# Nanobody variants against a Bradyrhizobium Holliday junction resolvase

The target was the Holliday junction resolvase from Bradyrhizobium.

Target sequence: MPINGTLLTFDFAASTGFAVGEPGGLPTFGTHVFSSTGADLGTHLGQIEEFCRLALIREQPVLVGFEQPSLFIKTTPTTVVKLACYGPALEKQCSKRYGLNIRVRQINPSDVCMFWCGRGMKGQAKKDEFVRIAKLLGFAVSNDDEADAIACWFYMVHCFGSPEERRRFEQMRFEVGMGRAQKAVL

Starting nanobody, numbered sequentially rather than by an antibody scheme: QVQLVESGGGMVQPGGSLRLSCAASGFIFSMLNMSWVRRAPGKGPEWVSTIDPLGDSTSYADSVKGRFTISRDNAKNTLYLQMNSLKPEDTALYYCARLMISGRDLEIDHWGQGTQVTVSS

In silico complex, binder last:
């Protein structure tokens, strides 16, 4: 099924990466840092909803993908609840339509890692590899949050794009996966 | 190591033509937006033309529209600029430039050494 419009992806966390563009081309990207709210869940949820609302109005996407942060971490119950807010807040804003007909999909981080890196990876090695690949593909990312959002964007094109919308990325991934930049020279 | 090596410059009379080439290495050429930029004597850099990674979208400065054509051959890792109907105002050092996507903008992150184009009687 062709996407026929703008694809927007989020890698949700306190520092949230996003990527946006039409699948036949290359995405643009950025980072949004949410303010600390301590135990104030209402202000926390409100700022997430406002960010999502403005992003949807500005970008007018037809498909939105997001990674939810892990809830299986050692932290306080308050922090777990706050981490759980990102996905639902986005889905609530998408359901309000804003004159849009938006499809929403949650993205599995392990699937993105397998797609982007060609294997499972964790920790700093994963972060470094995500950034390395993004830079090889022409994205001057400042941090791993931006690289993650771009990876999610391409993963969504892989999953939901037409053969034509995917062809460019499939060639790009093949070249990176063959270690072309690292070296056919040796 | 990223390398961009321009060639094809020279001296021509007004109304003449030249074809510039830029050989690219050290990166995946087919993935990146590319530009030509020129610097006339005593002036700052002037954008000339940009081409997207697959060659599907091109853009030109008003001063060269209809006379210059940017193209690329991704199989040969080469960028081209066909310059027709050359004018004395086109006299400049012409640079091949690699572009990266930075947020919502395109930024030049590498330049070649340049190739001199001189248009004079």
């Amino acid at each position: 099924m062709p996407i026929n419009g703008t694809l927007l992806t989020f890698d949700f966390a306190a520092s949230t990466g996003f990527a946006v563009g039409e699948p036949g081309g290359l995405p643009t990207f950025g980072t949004h840092v949410f303010s600390s709210t301590g135990a104030d869940l209402g202000t926390h949820l409100g700022q997430i909803e406002e960010f999502c609302r403005l992003a949807l109005i500005r970008e007018q996407p037809v498909l939105v993908g997001f990674e939810q942060p892990s809830l299986f971490i050692k932290t306080t119950p308050t922090t777990v609840v706050k981490l759980a807010c990102y996905g639902p807040a986005l889905e609530k804003q998408c359901s309000k339509r804003y004159g849009l007909n938006i499809r929403v999909r949650q993205i599995n981080p392990s699937d993105v890692c397998m797609f982007w890196c060609g294997r499972g990876m964790k920790g700093q090695a994963k972060k470094d590899e995500f950034v390395r690949i993004a830079k090889l593909l022409g994205f001057a990312v400042s941090n791993d949050d931006e690289a993650d959002a771009i990876a999610c964007w391409f993963y969504m094109v892989h999953c939901f794009g037409s053969p034509e919308e995917r062809r460019r990325f499939e060639q790009m991934r093949f070249e990176v996966g063959m270690g072309r930049a690292q070296k056919a020279v040796l | 190591q990223v390398q961009l090596v321009e060639s094809g410059g020279g001296m021509v009379q007004p109304g003449g033509s030249l074809r510039l080439s830029c050989a690219a290495s050290g990166f995946i050429f087919s993935m990146l937006n590319m530009s030509w930029v020129r610097r006339a004597p005593g002036k700052g850099p002037e954008w000339v033309s940009t081409i997207d990674p697959l060659g599907d979208s091109t853009s030109y400065a008003d001063s060269v529209k209809g006379r210059f054509t940017i193209s690329r051959d991704n199989a040969k890792n080469t960028l081209y600029l066909q310059m027709n109907s050359l004018k004395p105002e086109d006299t400049a050092l012409y640079y091949c430039a690699r572009l990266m996507i930075s947020g919502r903008d395109l930024e030049i992150d590498h330049w070649g050494q340049g190739t001199q184009v001189t248009v004079s009687s």

All structures and binding outcomes came from computed models of the complex, and none was measured.

## Variant 1: Gly103Ser

Following Gly103Ser, predicted binding to the target was sharply reduced. In the binder's CDR3, Gly103 had formed a backbone-to-backbone hydrogen bond with Phe29, on a target strand. With serine, the nanobody could not be placed reliably. Such close backbone pairing may leave no room for a side chain, or require a conformation that glycine adopts most easily. The starting design remained the running best.

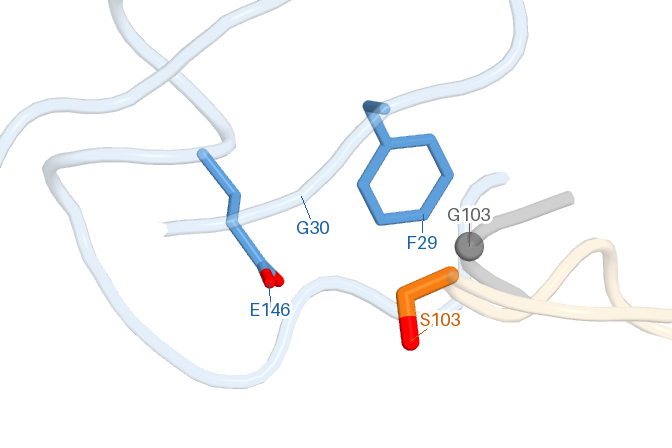
Gly103Ser, with the old side chain in gray, the new one in orange, and target Phe29, Gly30 and Glu146 in blue. The close-ups each come from a single predicted structure, whose polar contacts are dashed; a bond that most other predictions lack is treated as absent in the text.

## Variant 2: Gly103Leu

The binder was altered by Gly103Leu, and its modelled grip on the target was greatly loosened. Where glycine had paired with target Phe29, leucine gave no dependable binding arrangement. A hydrophobic side chain thus fared poorly too, and glycine stayed.

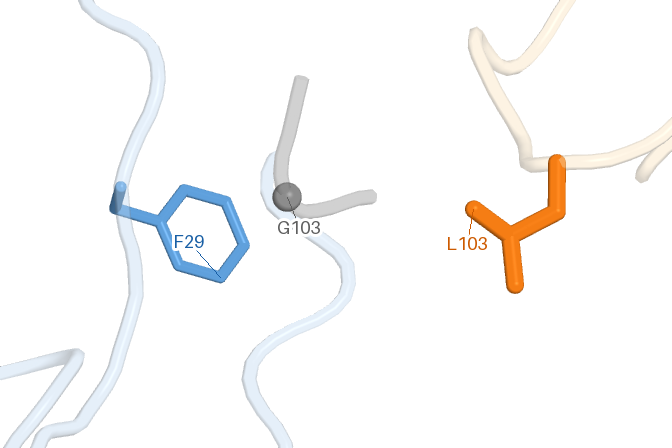
Gly103Leu laid onto the earlier design's pose, beside target Phe29.

## Variant 3: Leu54Tyr

Introduced into the running best, Leu54Tyr produced a gain in predicted binding. The CDR2 leucine had rested against Arg168 on a target helix. Tyrosine kept that contact and also reached target Met172, one turn along, suggesting that its longer, flat side chain covered more of the helix face. This variant became the running best.

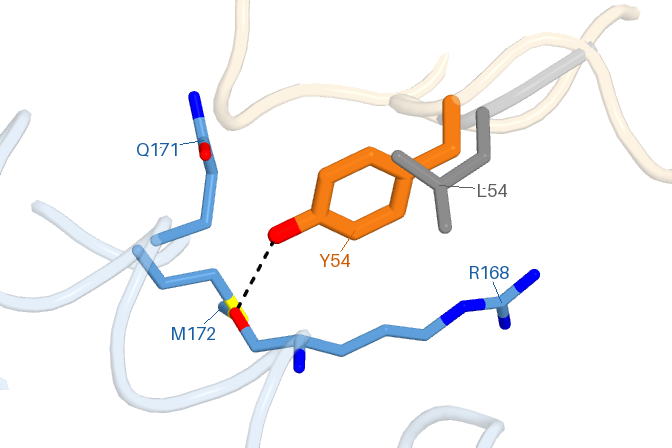
Leu54Tyr with target Arg168, Gln171 and Met172.

## Variant 4: Ser102Ile

The Ser102Ile variant's computed affinity seemed about the same as that of the running best. In CDR3, serine had only grazed target Phe29 and Ala140, whereas isoleucine settled against Ala140. The closer contact brought no evident benefit, and the mutation was not kept.

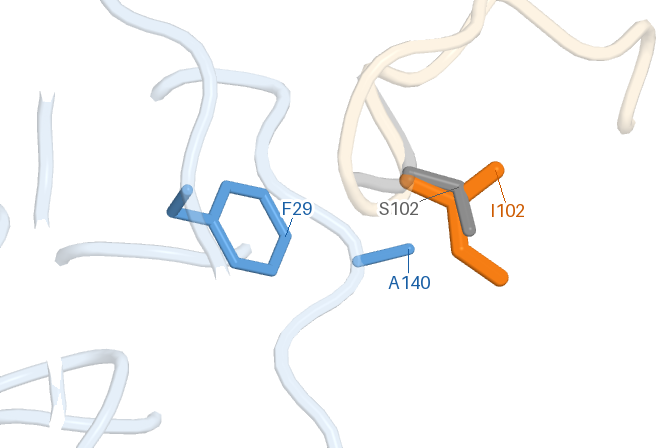
Ser102Ile with target Phe29 and Ala140.

## Variant 5: Arg104His

Following Arg104His, modelled binding was reduced. The CDR3 arginine had lain against target Thr28 and formed a salt bridge with Glu59, despite the nearby positive charge of target Arg58. Histidine, shorter and mostly neutral, kept only the Thr28 contact. The lost salt bridge probably outweighed both the relief from repulsion and a new contact between binder Met31 and target Val176. Arginine was retained.

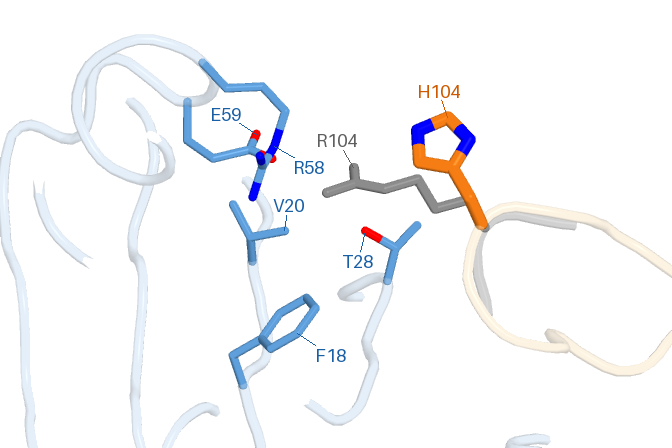
Arg104His with target Thr28, Arg58, Glu59 and neighboring residues.

## Variant 6: Ser30Asn

The Ser30Asn mutation left the binder's predicted grip essentially as it was. In CDR1, serine's hydrogen bond to Glu175 on a target helix gave way to asparagine packing against the same residue. The exchange appeared roughly even and was not carried forward.

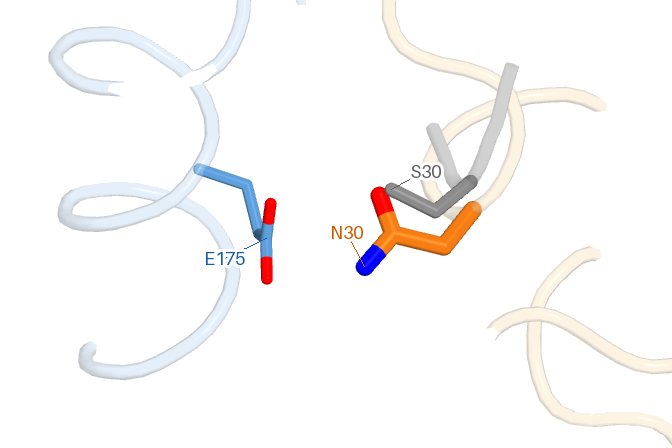
Ser30Asn beside target Glu175.

## Variant 7: Leu32Ser

Introduced into the running best, Leu32Ser produced no appreciable change in computed binding. The CDR1 leucine had leaned on Gly138 in a target loop, while serine made no lasting contact. That packing apparently contributed little, although the running best kept its leucine.

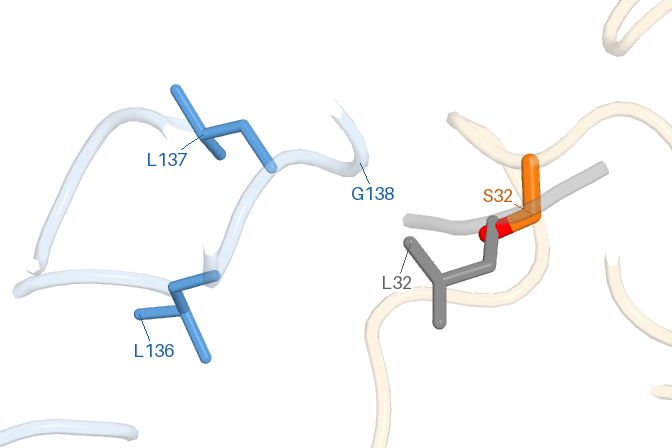
Leu32Ser with target Leu136, Leu137 and Gly138.

## Variant 8: Gly103Leu

With Tyr54 now present in the binder, the Gly103Leu variant's predicted affinity was far lower than that of the running best. Replacing the glycine that bonded to target Phe29 again left the nanobody without a trustworthy placement. The added CDR2 packing evidently could not compensate, and the mutation was dropped.

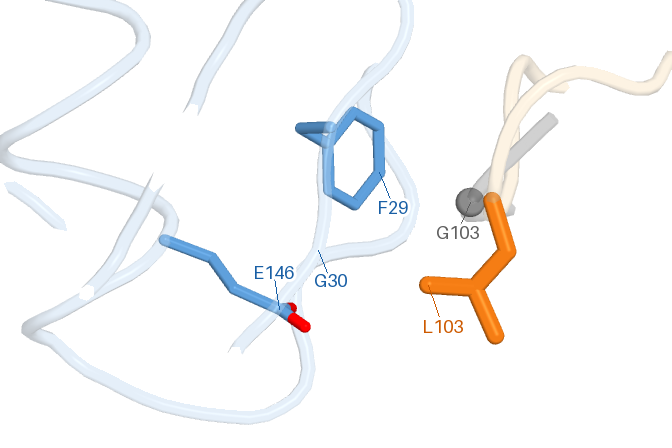
Gly103Leu with target Phe29, Gly30 and Glu146.

## Variant 9: Tyr54Ala

Following Tyr54Ala, computed binding was reduced. The CDR2 tyrosine had spanned target Arg168 and Met172, but alanine's methyl group held no consistent contact. This supported the inference that the position needed enough reach to cover the helix, and tyrosine stayed.

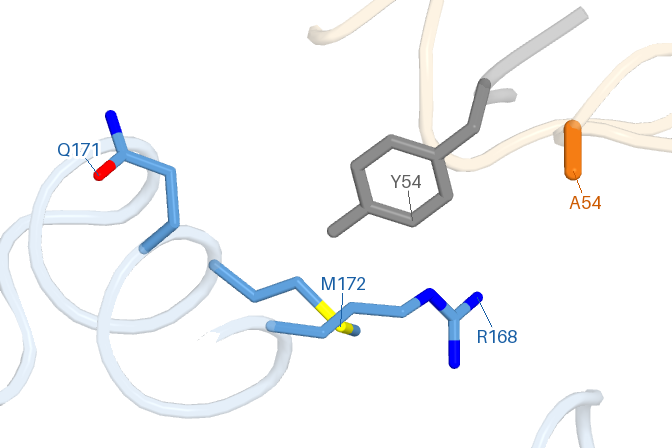
Tyr54Ala with target Arg168, Gln171 and Met172.

## Variant 10: Asn33His

The binder was altered by Asn33His, which tightened its predicted grip on the target. At this CDR1 position, asparagine and histidine each only brushed Leu26 in a target loop. An imidazole ring might suit a hydrophobic neighbor better than an amide does, but the contacts did not explain the gain. His33 joined Tyr54 in the running best.

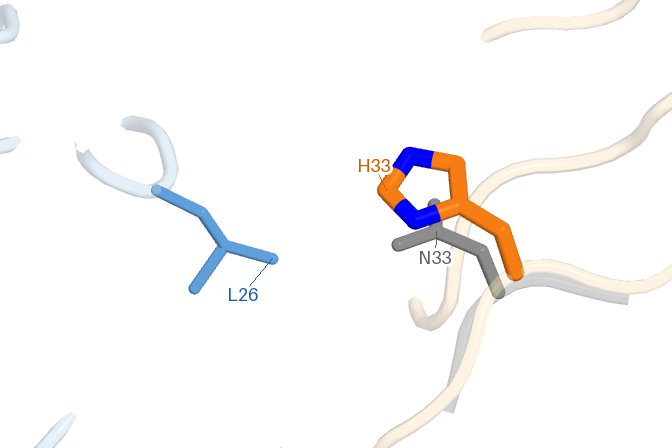
Asn33His beside target Leu26.

## Variant 11: Gly103Arg

Introduced into the running best, Gly103Arg produced a large loss in modelled binding. With a long, charged residue replacing the glycine paired to target Phe29, no credible complex emerged. Serine and leucine had behaved alike, which pointed to the loss of glycine as the cause more than to charge. The running best was unchanged.

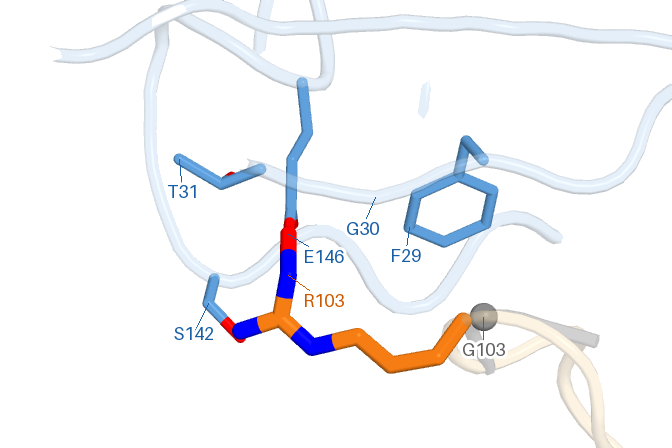
Gly103Arg with target Phe29, Gly30, Thr31, Ser142 and Glu146.

## Variant 12: Ser102Leu

The Ser102Leu variant's expected affinity was lower than that of the running best. Leucine pressed against target Ala140, where the CDR3 serine had made only glancing contact with it and Phe29. Isoleucine had gained the same contact without penalty, so the contacts alone did not account for the loss. Side-chain branching may have mattered. Serine was kept.

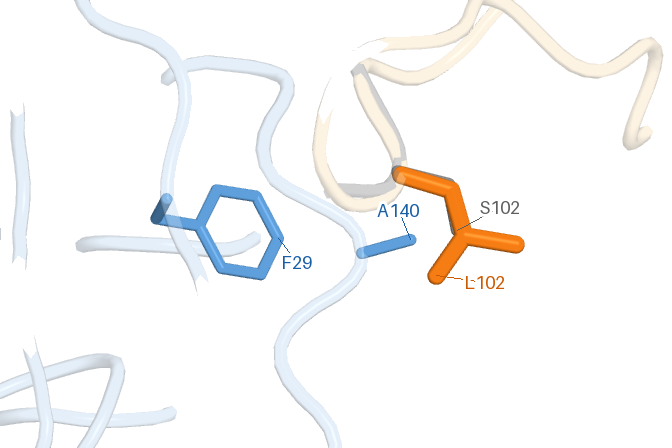
Ser102Leu with target Phe29 and Ala140.

## Variant 13: Gly103Pro

Following Gly103Pro, predicted binding was greatly reduced. Proline sat against target Phe29 without glycine's backbone hydrogen bond, and the nanobody shifted. Binder Ile101 lost its contact with Phe29, and binder Arg104 lost its salt bridge to target Glu59. Proline lacks an amide hydrogen and constrains the backbone, which plausibly pulled this stretch of CDR3 out of alignment. Glycine remained.

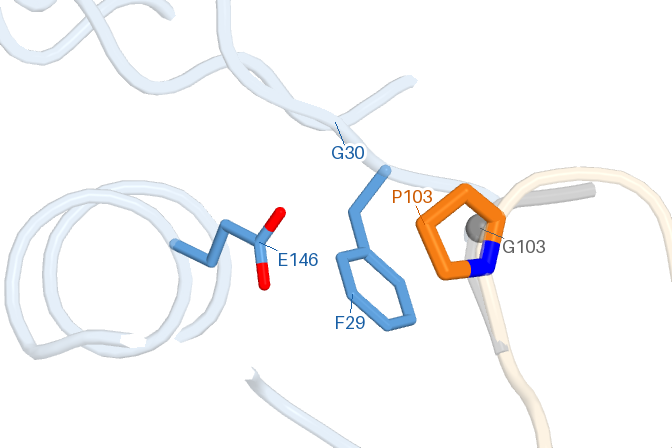
Gly103Pro with target Phe29, Gly30 and Glu146.

## Variant 14: Pro53Ser

Altering the binder by Pro53Ser severely loosened its modelled grip. The CDR2 proline had nestled against target Leu26, whereas the serine variant had no reliable position on the target. Serine may have cost both nonpolar contact and loop rigidity, though the two could not be separated. The mutation was discarded.

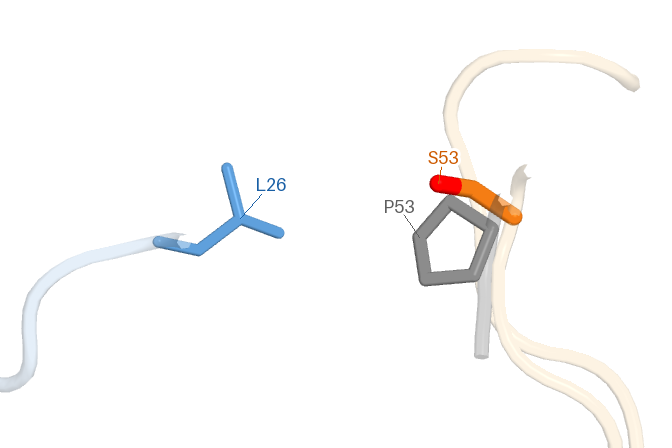
Pro53Ser beside target Leu26.

## Variant 15: Pro53Phe

Introduced into the running best, Pro53Phe produced a gain in computed binding. Phenylalanine kept proline's contact with target Leu26 and added Gly25 and Phe169, bridging a loop and a helix.

Elsewhere, binder Met31 gained target Phe154 and Phe169, and binder Ile101 gained target Thr28. Target Glu175 lost its contact with Met31 and its hydrogen bond with binder Ser30. Broader hydrophobic packing probably outweighed those losses, and proline's rigidity appeared dispensable. This variant became the running best.

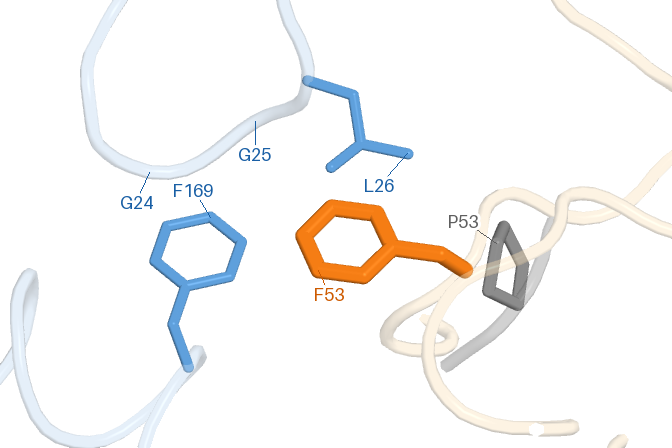
Pro53Phe with target Gly24, Gly25, Leu26 and Phe169.

## Variant 16: Gly26Ala

The Gly26Ala variant's predicted affinity seemed to match that of the running best. Neither residue at this CDR1 position engaged the target consistently, so the extra methyl group presumably had little to act on. It was not carried forward.

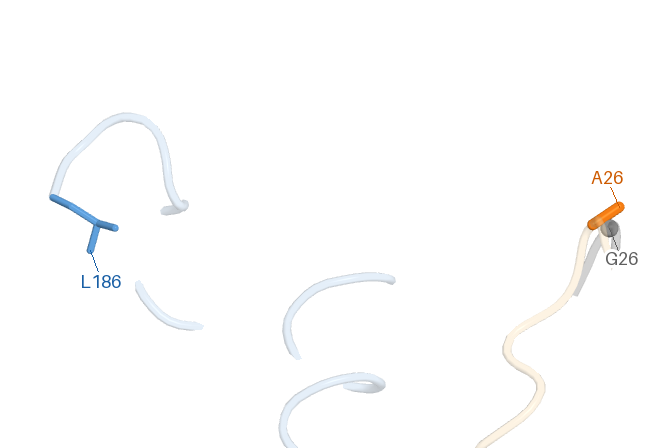
Gly26Ala with target Leu186.

## Variant 17: Phe53Asn

Following Phe53Asn, modelled binding was reduced. In CDR2, asparagine still touched target Leu26 but no longer reached Gly25 or Phe169. Binder Met31 also lost target Phe154 and Phe169, while binder Ile28 gained target Val176. The aromatic ring therefore seemed to support Met31's packing as well as its own, and phenylalanine was retained.

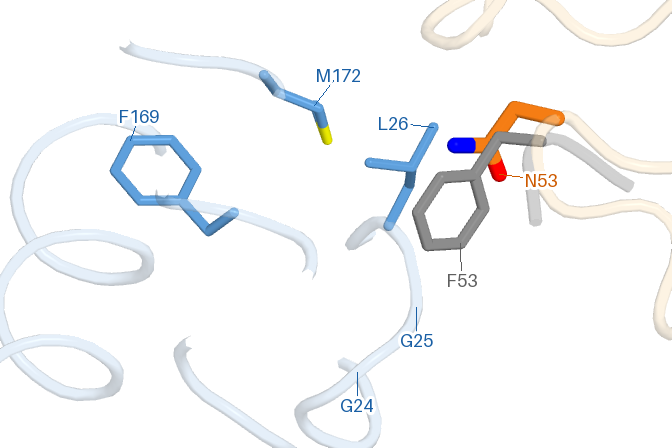
Phe53Asn with target Gly24, Gly25, Leu26, Phe169 and Met172.

## The final design and the target's preferences

The best design overall was variant 15, carrying Asn33His + Pro53Phe + Leu54Tyr. Its predicted binding was far better than the starting nanobody's, and its interface was modelled with confidence.

Final sequence: QVQLVESGGGMVQPGGSLRLSCAASGFIFSMLHMSWVRRAPGKGPEWVSTIDFYGDSTSYADSVKGRFTISRDNAKNTLYLQMNSLKPEDTALYYCARLMISGRDLEIDHWGQGTQVTVSS

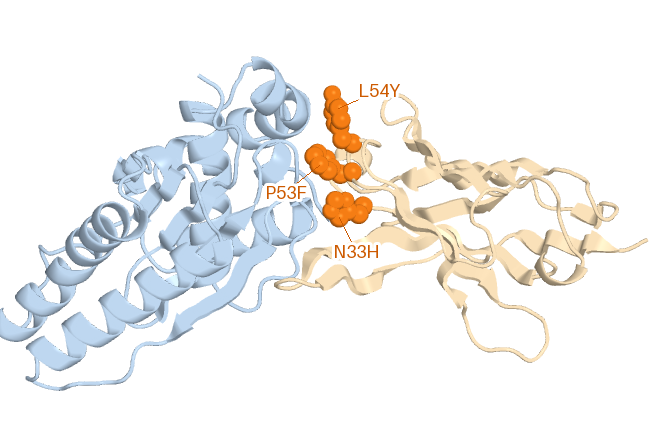
The whole final complex, with the target in pale blue, the binder in pale orange and the side chains that differ from the start as orange spheres.

In CDR3, the predictions favored preserving the backbone pairing of Gly103 with target Phe29, and a long, positive side chain at 104 to reach target Glu59. Binder Met100 and Ile101 were never varied, but both lay against the target loop around Phe139, where Ile101 made backbone hydrogen bonds to Gly138 and Ala140.

In CDR2, they favored aromatic side chains: Phe53 against target Gly25, Leu26 and Phe169, and Tyr54 against Arg168. In the final model, Tyr54's contact with Met172 was no longer evident, and Arg168 also formed a salt bridge with binder Asp56. In CDR1, they favored histidine at 33, which in that model rested on target Leu26, while the untested Met31 sat among target Leu137, Phe154, Phe169 and Met172.

Binder positions 26, 30 and 32 each tolerated the one substitution tried. The predictions disfavored small polar residues at 53, alanine at 54, leucine at 102 and histidine at 104, and they weighed heavily against every tested replacement of Gly103.